An arginine on a helix, with glutamines and a lysine nearby, is the most distinctive residue of this site on PilH, a twitching motility response regulator from Thermodesulfobacteriota. The site also takes in an asparagine-bearing loop and a patch of aromatic side chains.

Target sequence: MSKLILIVEDSATDMHIAEKLCKDNGYDVITATEGEVAIELAKKHKPDLVLLDVILPKQNGFQVCRQLKKTPETENIKVVMVTSKSQPSDKFWGMKQGADEYVFKPYNENDLLAAIKKHI

The binder is an antibody Fv, numbered sequentially along each chain.

Starting design: VH: EVQLVQSGAEVKKPGSSVKVSCKASGGIFSYYGFSWVRQAPGQGLEWMGVINPYFGLINYAQKFQGRVTITADESTSTAYMELSSLRSEDTAVYYCARALDALFTGDNLGYWGQGTLVTVSS VL: NFMLTQPHSVSESPGKTVTISCTRSSGRIGLSDVQWYQQRPGSAPTTVIYDDSKRLSGVPDRFSGSIDSSSNSASLTISGLKTEDEADYYCQSFDLKSNEVVFGGGTKLTVL

Co-folded model of the target and the binder:
């Protein structure tokens, strides 16, 4: 029984990289390019894990993470934040918003995969 | 200690523009969202928009889209709000507010400036 | 955007308890965090409650916030009322769909 990952990313290149990594490792994938769609898909499909970019066109990803964790239907879904913001405090604040893990871009594919496996 | 100090009161003519400043201290400036909120005499609070320098995000309330410009200068730790094409109904106290937590886009308005009265009259 | 509806005014005697309601017109109240602000006459707002029920540092524990899903509302409760609590109180939430902050209309609290 394969695990389902929701990838939330607005960059076509980054989406393709993450999607390929997940599919090559035996995960089913659904995708969203903005936060409102991501929340609706998470409610509908109940993925085992969300890969969530911090920088999105309409919202920051920390706000989306907070909303997922506050919504009863999705509050138990694991959230791995992915971002180009790499300051040491960024991980602390991401975890304060309820994220389960924090990975920065450009990521080593092994590091992203390890973060996924840790929480899925 | 978080402090937000705004520029002084202004009297403006209809059709002109105003730019209000908000100098922040306490914390790393670029890590926080800064919102602008106004309050017309005897009225409630009205959100105008937010800038979050860390994310490079700016959102404006639909009502003010096209008239408001919100900016930030990290070197001086100062946020700005400019409102153009002023009308008499733009007479209000304008507040800046900083998010309580770093990396948050304005779900909360943790700390408030003292307010800047802008009077629009002929 | 949804609306947040508050009573225009409430009053109560010193030492008593008052509750100020904040009802969301569409969508669930719990979708976004609710904040409460106090504004004394002639002063800037100050934050009392954030994230539904958390008190900002320095706010007395007689101030509390809560969410009631069945009535789709948030509440600010002030026990042991003091005359210094006379102020306007605003609830606030966030509309993720529009990316806008939404304020309630405000409630004037009178302590008689």
């Amino acid at each position: 029984m394969s695990k389902l990952i929701l990838i939330v990313e607005d960059s076509a290149t980054d989406m393709h990289i993450a999607e390929k990594l997940c599919k090559d490792n035996g995960y089913d994938v659904i995708t969203a390019t903005e936060g409102e769609v991501a929340i609706e898909l998470a409610k509908k499909h109940k993925p085992d894990l969300v890969l969530l970019d911090v920088i999105l066109p309409k919202q920051n990803g920390f706000q989306v993470c907070r909303q997922l964790k506050k919504t009863p239907e999705t509050e138990n879904i694991k959230v791995v934040m992915v971002t180009s913001k790499s300051q040491p405090s960024d991980k602390f604040w991401g975890m304060k918003q309820g994220a389960d893990e924090y990975v920065f871009k450009p990521y080593n594919e092994n590091d992203l995969l390890a973060a996924i496996k840790k929480h899925i | 200690e978080v402090q937000l100090v705004q520029s002084g009161a202004e009297v403006k003519k209809p059709g002109s523009s105003v730019k209000v400043s908000c100098k922040a201290s306490g914390g790393i400036f670029s890590y926080y969202g800064f919102s602008w909120v106004r309050q017309a005499p005897g009225q409630g609070l009205e959100w105008m928009g937010v800038i979050n320098p860390y994310f490079g995000l700016i959102n404006y309330a639909q009502k003010f889209q096209g008239r408001v410009t919100i900016t930030a200068d990290e070197s001086t730790s100062t946020a700005y709000m400019e409102l153009s094409s002023l009308r008499s109904e733009d007479t209000a106290v304008y507040y800046c507010a900083r998010a309580l937590d770093a990396l948050f886009t304005g779900d909360n308005l943790g700390y408030w400036g003292q307010g800047t009265l802008v009077t629009v009259s002929s | 955007n949804f609306m947040l509806t508050q009573p225009h005014s409430v009053s109560e005697s010193p030492g008593k308890t008052v509750t100020i309601s904040c009802t969301r017109s569409s969508g669930r109240i719990g979708l976004s965090d609710v904040q409460w602000y106090q504004q004394r006459p002639g002063s800037a707002p100050t934050t009392v409650i954030y994230d539904d029920s958390k008190r900002l540092s320095g706010v007395p524990d007689r101030f509390s916030g809560s969410i009631d899903s069945s009535s789709n509302s948030a509440s600010l409760t002030i026990s042991g009322l003091k005359t210094e609590d006379e102020a306007d109180y605003y609830c606030q939430s966030f509309d993720l769909k529009s990316n806008e902050v939404v304020f309630g209309g405000g409630t004037k609290l009178t302590v008689l």

Every structure and binding effect described here is computed, not measured. Each step mutates the incumbent, the best design so far, and is compared with it.

## Step 1: Light-chain 33

Light-chain Asp33Glu lengthens an acidic side chain in CDR-L1. Its original contacts are unknown, because the starting design cannot be placed reliably on the target. The variant is likely a poorer binder than the incumbent and is dropped. Its placement is also uncertain, so contacts offer no explanation.

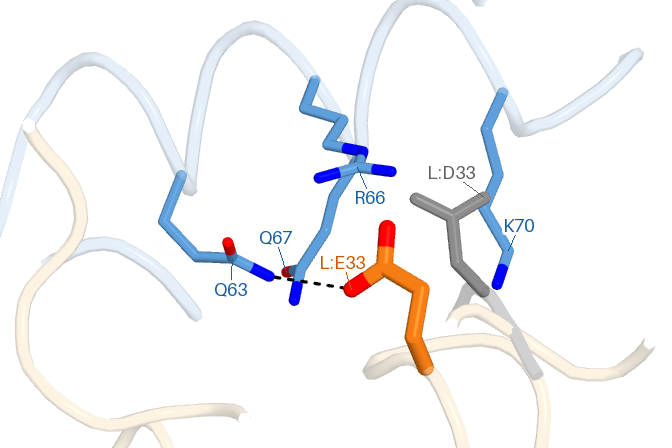
Light-chain Asp33Glu, with the old side chain in gray, the new one in orange, and target Gln63, Arg66, Gln67 and Lys70 in blue. Only one of the repeated predictions is pictured each time, with dashes for its possible hydrogen bonds; the text counts only contacts that most of the models share.

## Step 2: CDR-H2, H3 and L3

Heavy-chain Tyr54Asn/Asp101Gln and light-chain Lys97His/Asn99His replace residues whose contacts are likewise unknown. Predicted association is disfavored relative to the incumbent, which stays. No dependable binding mode emerges, and no single mutation can be blamed.

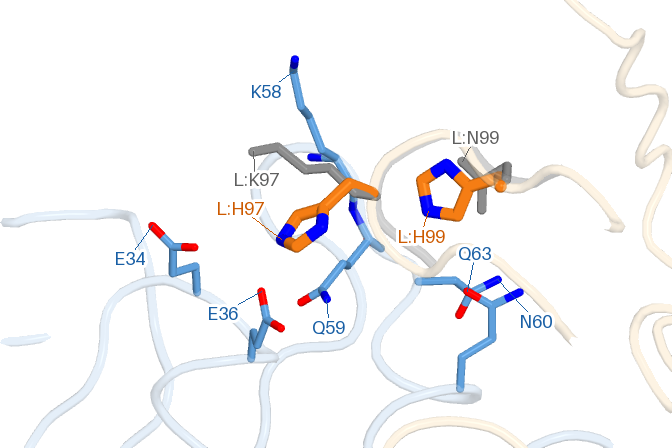
Light-chain Lys97His/Asn99His near target Glu36, Lys58 and Gln59, with the old binder laid onto the new pose.

## Step 3: Heavy-chain 55

Heavy-chain Phe55Leu trades a CDR-H2 ring with no known partner for a smaller aliphatic group. The predicted effect on binding is positive, and the variant becomes the incumbent. The complex can now be modelled with confidence, with the leucine against target Ile55. It probably fits this loop more easily than the rigid ring does.

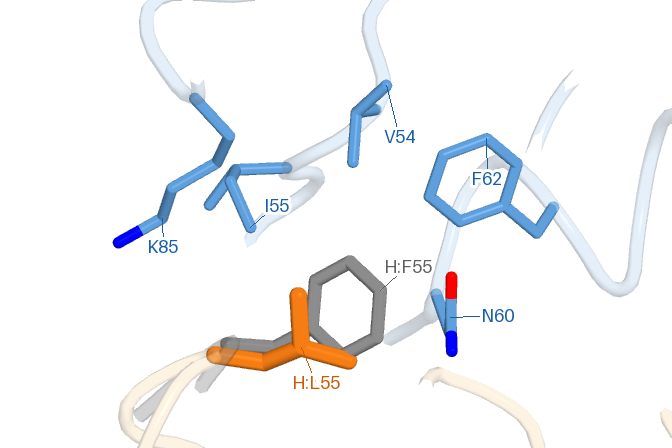
Heavy-chain Phe55Leu with target Val54, Ile55, Asn60 and Phe62.

## Step 4: CDR-H3, L1 and L3

Heavy-chain Asp101Trp/Asp107Ser comes with light-chain Asp33Glu/Phe94Tyr. Heavy-chain Asp101 touches target Trp93 and pairs with Lys96, while light-chain Asp33 forms salt bridges with target Arg66 and Lys70. The other two residues contact target Gln63.

The variant's modelled binding falls far short of the incumbent's, and it is discarded. It no longer has a reliable placement. Disrupted polar pairings are a plausible cause, though only Asp33Glu has been tested alone.

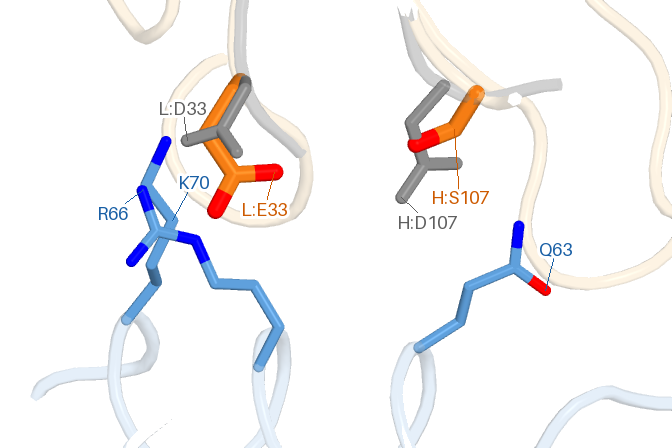
Light-chain Asp33Glu and heavy-chain Asp107Ser near target Gln63, Arg66 and Lys70, with the variant laid onto the earlier pose.

## Step 5: Light-chain 32

Light-chain Ser32Thr adds a methyl group to a residue that shares a backbone hydrogen bond with target Lys70. Following this mutation, the binder is expected to bind much more weakly, so serine stays. The binding mode becomes uncertain. Branching so close to the backbone may distort CDR-L1.

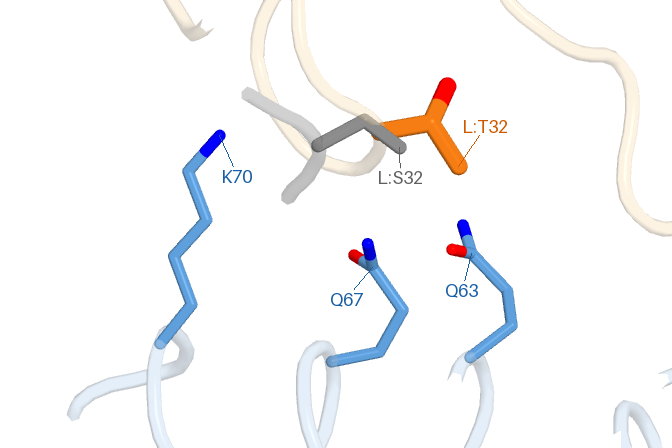
Light-chain Ser32Thr with target Gln63, Gln67 and Lys70.

## Step 6: Heavy-chain 52 and 102

Heavy-chain Asn52Tyr/Ala102Glu replaces an asparagine with no consistent contact and an alanine resting on target Trp93. The result is likely a better binder, and both mutations carry forward.

The glutamate keeps the packing and adds a hydrogen bond to target Trp93, whose indole NH is a natural partner for a carboxylate. The new tyrosine only grazes target Asn60. Heavy-chain Tyr31 also reaches target Trp93, while heavy-chain Leu55 leaves target Ile55. Fuller engagement of the tryptophan may explain the gain, but neither mutation is isolated.

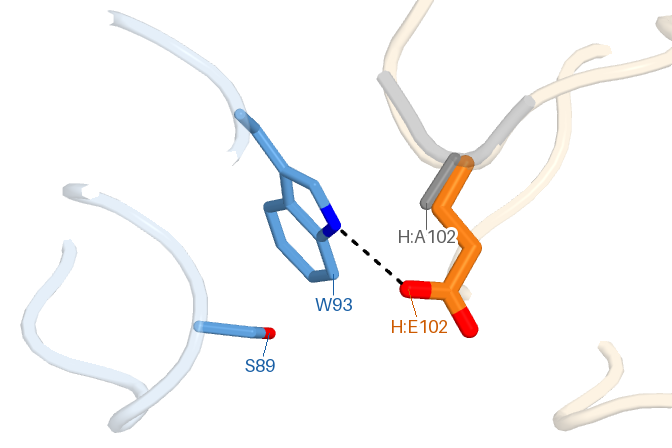
Heavy-chain Ala102Glu with target Ser89 and Trp93.

## Step 7: Light-chain 33

Light-chain Asp33Phe removes the carboxylate that bridges target Arg66 and Lys70. Computed association is on par with the incumbent, which is retained. The ring lies against both basic side chains, heavy-chain Asp107 picks up a salt bridge to target Arg66, and light-chain Ser32 gains a backbone hydrogen bond with target Lys70. Together these probably offset the lost charge pairs.

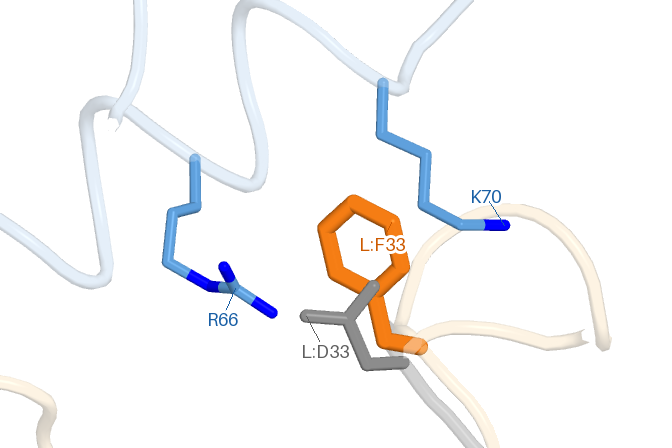
Light-chain Asp33Phe with target Arg66 and Lys70.

## Step 8: CDR-H2, H3 and L1

Heavy-chain Tyr54Arg/Phe104Leu joins light-chain Gly30Tyr/Asp33Tyr. Heavy-chain Tyr54 lies across target Lys85, Gln87 and Asp90, with hydrogen bonds as well as packing, and heavy-chain Phe104 touches target Arg66 and Gln97. Both light-chain residues engage target Lys70, and the aspartate also pairs with target Arg66.

The predicted effect is negative, and the set is dropped. The new arginine keeps only a salt bridge to target Asp90, while the leucine preserves its predecessor's contacts. Light-chain Tyr30 adds target Pro72, and light-chain Tyr33 swaps salt bridges for packing. The smaller footprint at heavy-chain 54 is one possible cause.

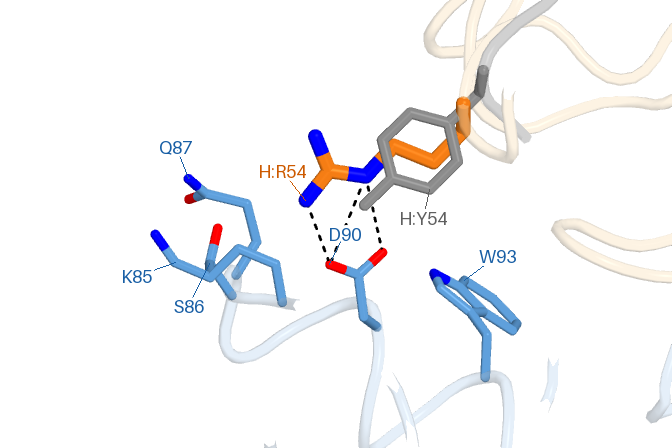
Heavy-chain Tyr54Arg with target Lys85, Gln87 and Asp90.

## Step 9: CDR-H3, L1 and L3

Heavy-chain Leu103Gly/Asp107Leu is combined with light-chain Leu31Ser/Glu100Tyr. Heavy-chain Leu103 rests on target Phe62 and Trp93 and makes a backbone hydrogen bond with Asn60. Heavy-chain Asp107 bonds to target Gln63, light-chain Leu31 meets target Thr71, and light-chain Glu100 has no stable partner.

The variant is predicted to underperform the incumbent by a wide margin and is set aside. The three contacting positions now only skim the target, and heavy-chain Phe104 loses target Arg66 and Gln97. These simultaneous losses probably add up.

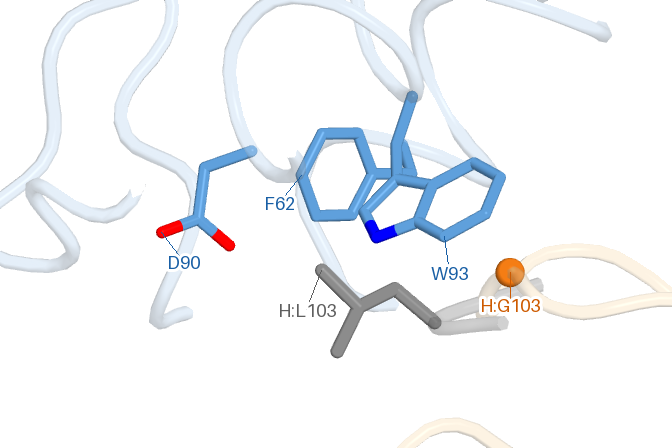
Heavy-chain Leu103Gly with target Phe62, Asp90 and Trp93.

## Step 10: Heavy-chain 103 and light-chain 51

Heavy-chain Leu103Thr changes the same leucine, and light-chain Asp51Val replaces a salt-bridge partner of target Arg66. The binder is expected to bind about as strongly as before, so the incumbent stands. The threonine only brushes target Gln97, and the valine target Arg66. Heavy-chain Phe104 takes over contact with target Phe62, which may compensate.

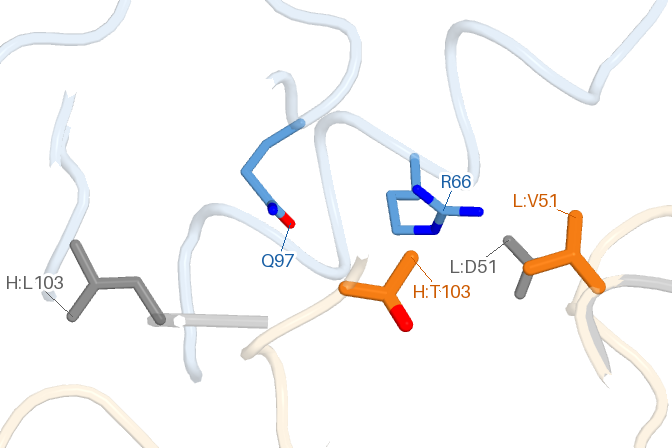
Heavy-chain Leu103Thr and light-chain Asp51Val near target Arg66 and Gln97, with the old binder laid onto the new pose.

## Step 11: Heavy-chain 104

Heavy-chain Phe104Ser removes the ring that lies against target Arg66 and Gln97. The variant is likely on par with the incumbent and is not adopted. The serine makes a backbone hydrogen bond with target Asn60, and neighboring heavy-chain Thr105 engages target Gln63 and Arg66. CDR-H3 seems able to redistribute its contacts.

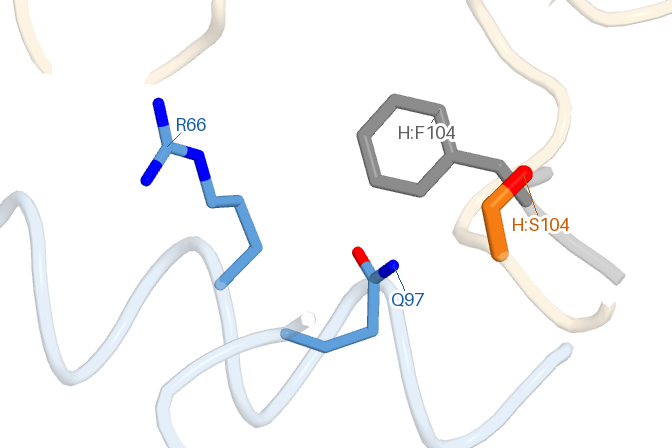
Heavy-chain Phe104Ser with target Arg66 and Gln97.

## Step 12: Heavy-chain 57

Heavy-chain Leu57Asn puts an amide in place of a leucine seated on target Asn60. Predicted association is strongly disfavored, and leucine stays. The asparagine scarcely reaches target Gln59 and Asn60, and heavy-chain Leu103 and Thr105 also lose their hold on the latter. Nonpolar packing here probably steadies both heavy-chain loops against the target.

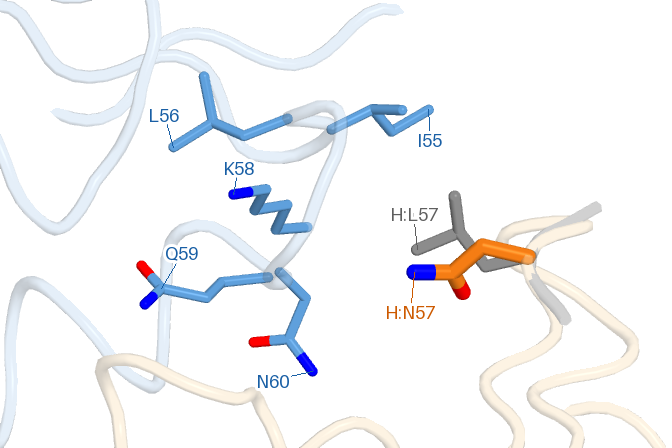
Heavy-chain Leu57Asn with target Ile55, Lys58, Gln59 and Asn60.

## Step 13: CDR-H3 and the light-chain loops

Heavy-chain Leu103Thr comes with light-chain Leu31Ile/Asp51Val/Phe94Tyr. The heavy-chain leucine contacts target Asn60, Phe62 and Trp93, and the light-chain residues touch target Thr71, Arg66 and Gln63, respectively. The variant's computed binding outperforms the incumbent's, and all four mutations are kept.

The isoleucine spans target Gln67 and Thr71, the tyrosine stays on target Gln63, and the threonine and valine make little or no contact. Heavy-chain Tyr31 gains target Ser89, and heavy-chain Leu55 regains target Ile55. Since the other two mutations are neutral together in step 10, Leu31Ile, Phe94Tyr or their interplay with the rest probably supplies the gain.

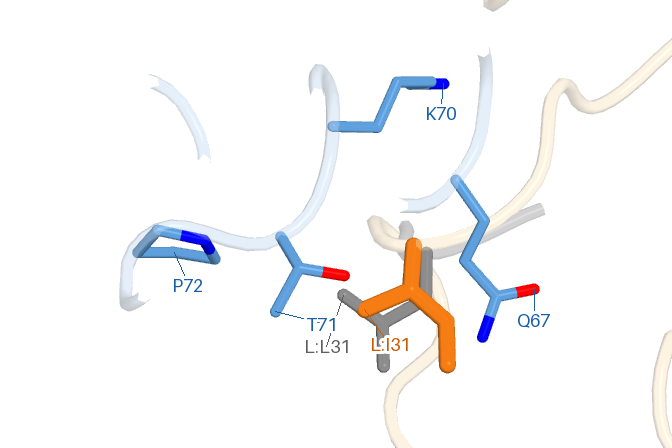
Light-chain Leu31Ile with target Gln67, Lys70, Thr71 and Pro72.

## Step 14: Heavy-chain 52

Heavy-chain Tyr52Phe takes the hydroxyl off a ring that now sits against target Asn60. The binder is predicted to bind more weakly, so tyrosine remains. Phenylalanine makes only glancing contact with target Asn60 and Gln63, suggesting that the hydroxyl helps seat the ring among these amides.

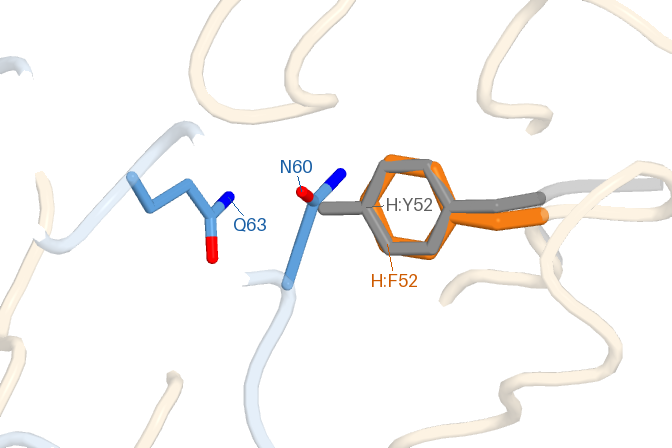
Heavy-chain Tyr52Phe with target Asn60 and Gln63.

## Step 15: CDR-H1, H3 and L1

Heavy-chain Tyr31Thr/Asp101Ser accompanies light-chain Gly30Arg/Ser32Tyr. Heavy-chain Tyr31 packs and hydrogen-bonds with target Ser89, while the aspartate now lacks a steady partner. Light-chain Gly30 grazes target Lys70, with which light-chain Ser32 makes a backbone hydrogen bond.

The modelled effect is negative, and the incumbent holds. The new light-chain residues add packing with target Pro72 and Gln67, but the threonine loses target Ser89, and heavy-chain Tyr54 loses its packing with target Lys85. The heavy-chain losses may outweigh those additions.

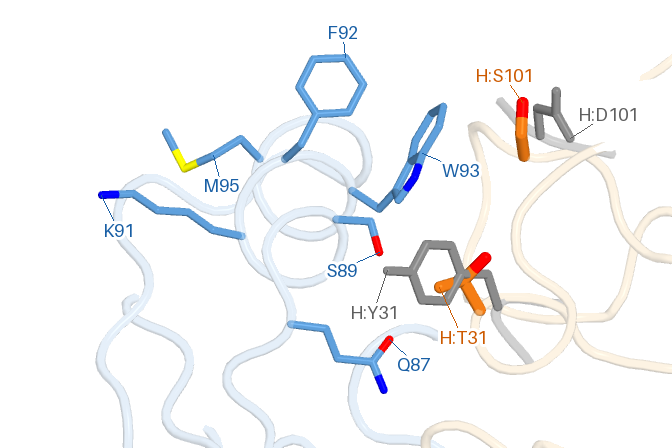
Heavy-chain Tyr31Thr/Asp101Ser with target Gln87, Ser89, Phe92 and Trp93.

## Step 16: Heavy-chain 32

Heavy-chain Tyr32Ser shrinks a CDR-H1 residue with no lasting target contact. The variant is likely a better binder and becomes the incumbent. Serine has no such contact either, so the effect appears indirect. Heavy-chain Leu55, Phe104 and Asp107 gain contacts with target Val54, Asn60 and Gln63, respectively, while heavy-chain Tyr54 leaves target Lys85. Removing bulk may let the neighboring loops resettle.

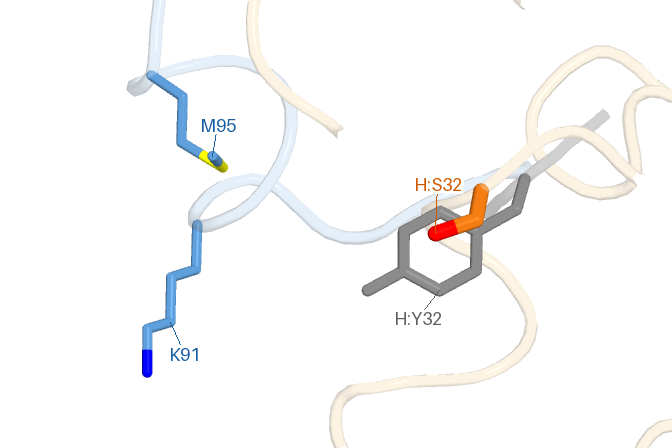
Heavy-chain Tyr32Ser with target Lys91 and Met95.

## Step 17: CDR-H2, H3 and L3

Heavy-chain Tyr54Phe/Phe104Ile/Thr105Ser is paired with light-chain Tyr94Ser. Heavy-chain Tyr54 touches target Phe92, and heavy-chain Phe104 sits among target Phe62, Phe92, Met95 and Gln97. Heavy-chain Thr105 engages target Asn60, Phe62, Gln63 and Arg66, and light-chain Tyr94 rests on target Gln63.

Predicted association is heavily disfavored, and the set is dropped. Both serines barely reach target Gln63, the new phenylalanine and isoleucine contact target Phe62 and Trp93 but miss Phe92, and light-chain Ile31 loses its packing. A looser fit around target Gln63 is a plausible cause, though the mutations cannot be separated.

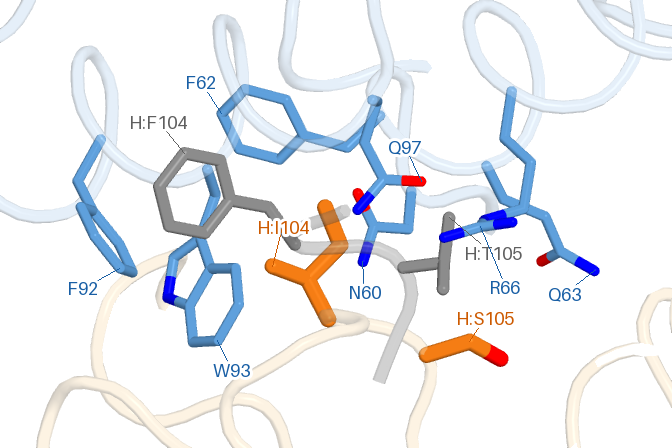
Heavy-chain Phe104Ile/Thr105Ser with target Asn60, Phe62, Gln63, Arg66, Phe92 and Trp93.

## The resulting design

The best design overall is that of step 16, which has a confidently modelled interface and is predicted to bind far better than the start. It carries heavy-chain Tyr32Ser/Asn52Tyr/Phe55Leu/Ala102Glu/Leu103Thr and light-chain Leu31Ile/Asp51Val/Phe94Tyr.

Final design: VH: EVQLVQSGAEVKKPGSSVKVSCKASGGIFSYSGFSWVRQAPGQGLEWMGVIYPYLGLINYAQKFQGRVTITADESTSTAYMELSSLRSEDTAVYYCARALDETFTGDNLGYWGQGTLVTVSS VL: NFMLTQPHSVSESPGKTVTISCTRSSGRIGISDVQWYQQRPGSAPTTVIYVDSKRLSGVPDRFSGSIDSSSNSASLTISGLKTEDEADYYCQSYDLKSNEVVFGGGTKLTVL

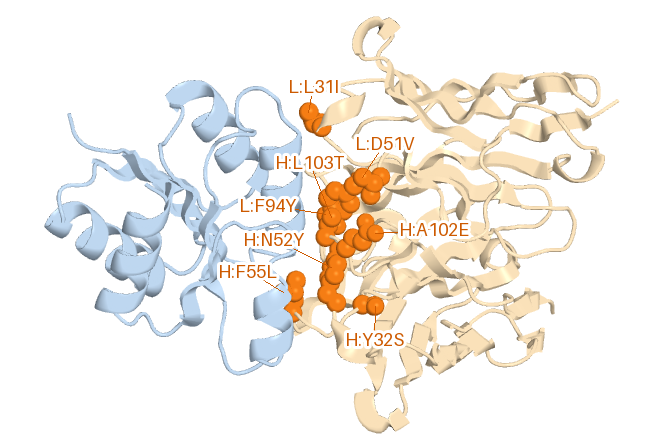
The final complex, with the target in pale blue, the binder in pale orange and side chains that differ from the start as orange spheres.

## What PilH wants from a binder

Against the target loop from Val54 to Asn60, the predictions favor leucines at heavy-chain 55 and 57 and tyrosine at heavy-chain 52, each supported by a single-mutation comparison. They also favor serine over tyrosine at heavy-chain 32, which makes no direct contact.

At the center, heavy-chain Phe104, Thr105 and Asp107 and light-chain Tyr94 cover target Asn60, Phe62 and Gln63 with hydrogen bonds and packing. Heavy-chain Tyr31 and Tyr54 lie against target Phe92. Support for these side chains comes from grouped mutations, and heavy-chain 104 tolerates serine in an earlier background.

Along the target helix from Arg66 to Thr71, the predictions favor an aliphatic residue at light-chain 31 and serine at light-chain 32. Light-chain 33 can either pair with the basic side chains through aspartate or lie against them through phenylalanine.

The computed results argue most strongly against threonine at light-chain 32 and asparagine at heavy-chain 57. They also disfavor glutamate at light-chain 33, phenylalanine at heavy-chain 52 or 55, and combinations that strip several contacts around target Gln63 at once.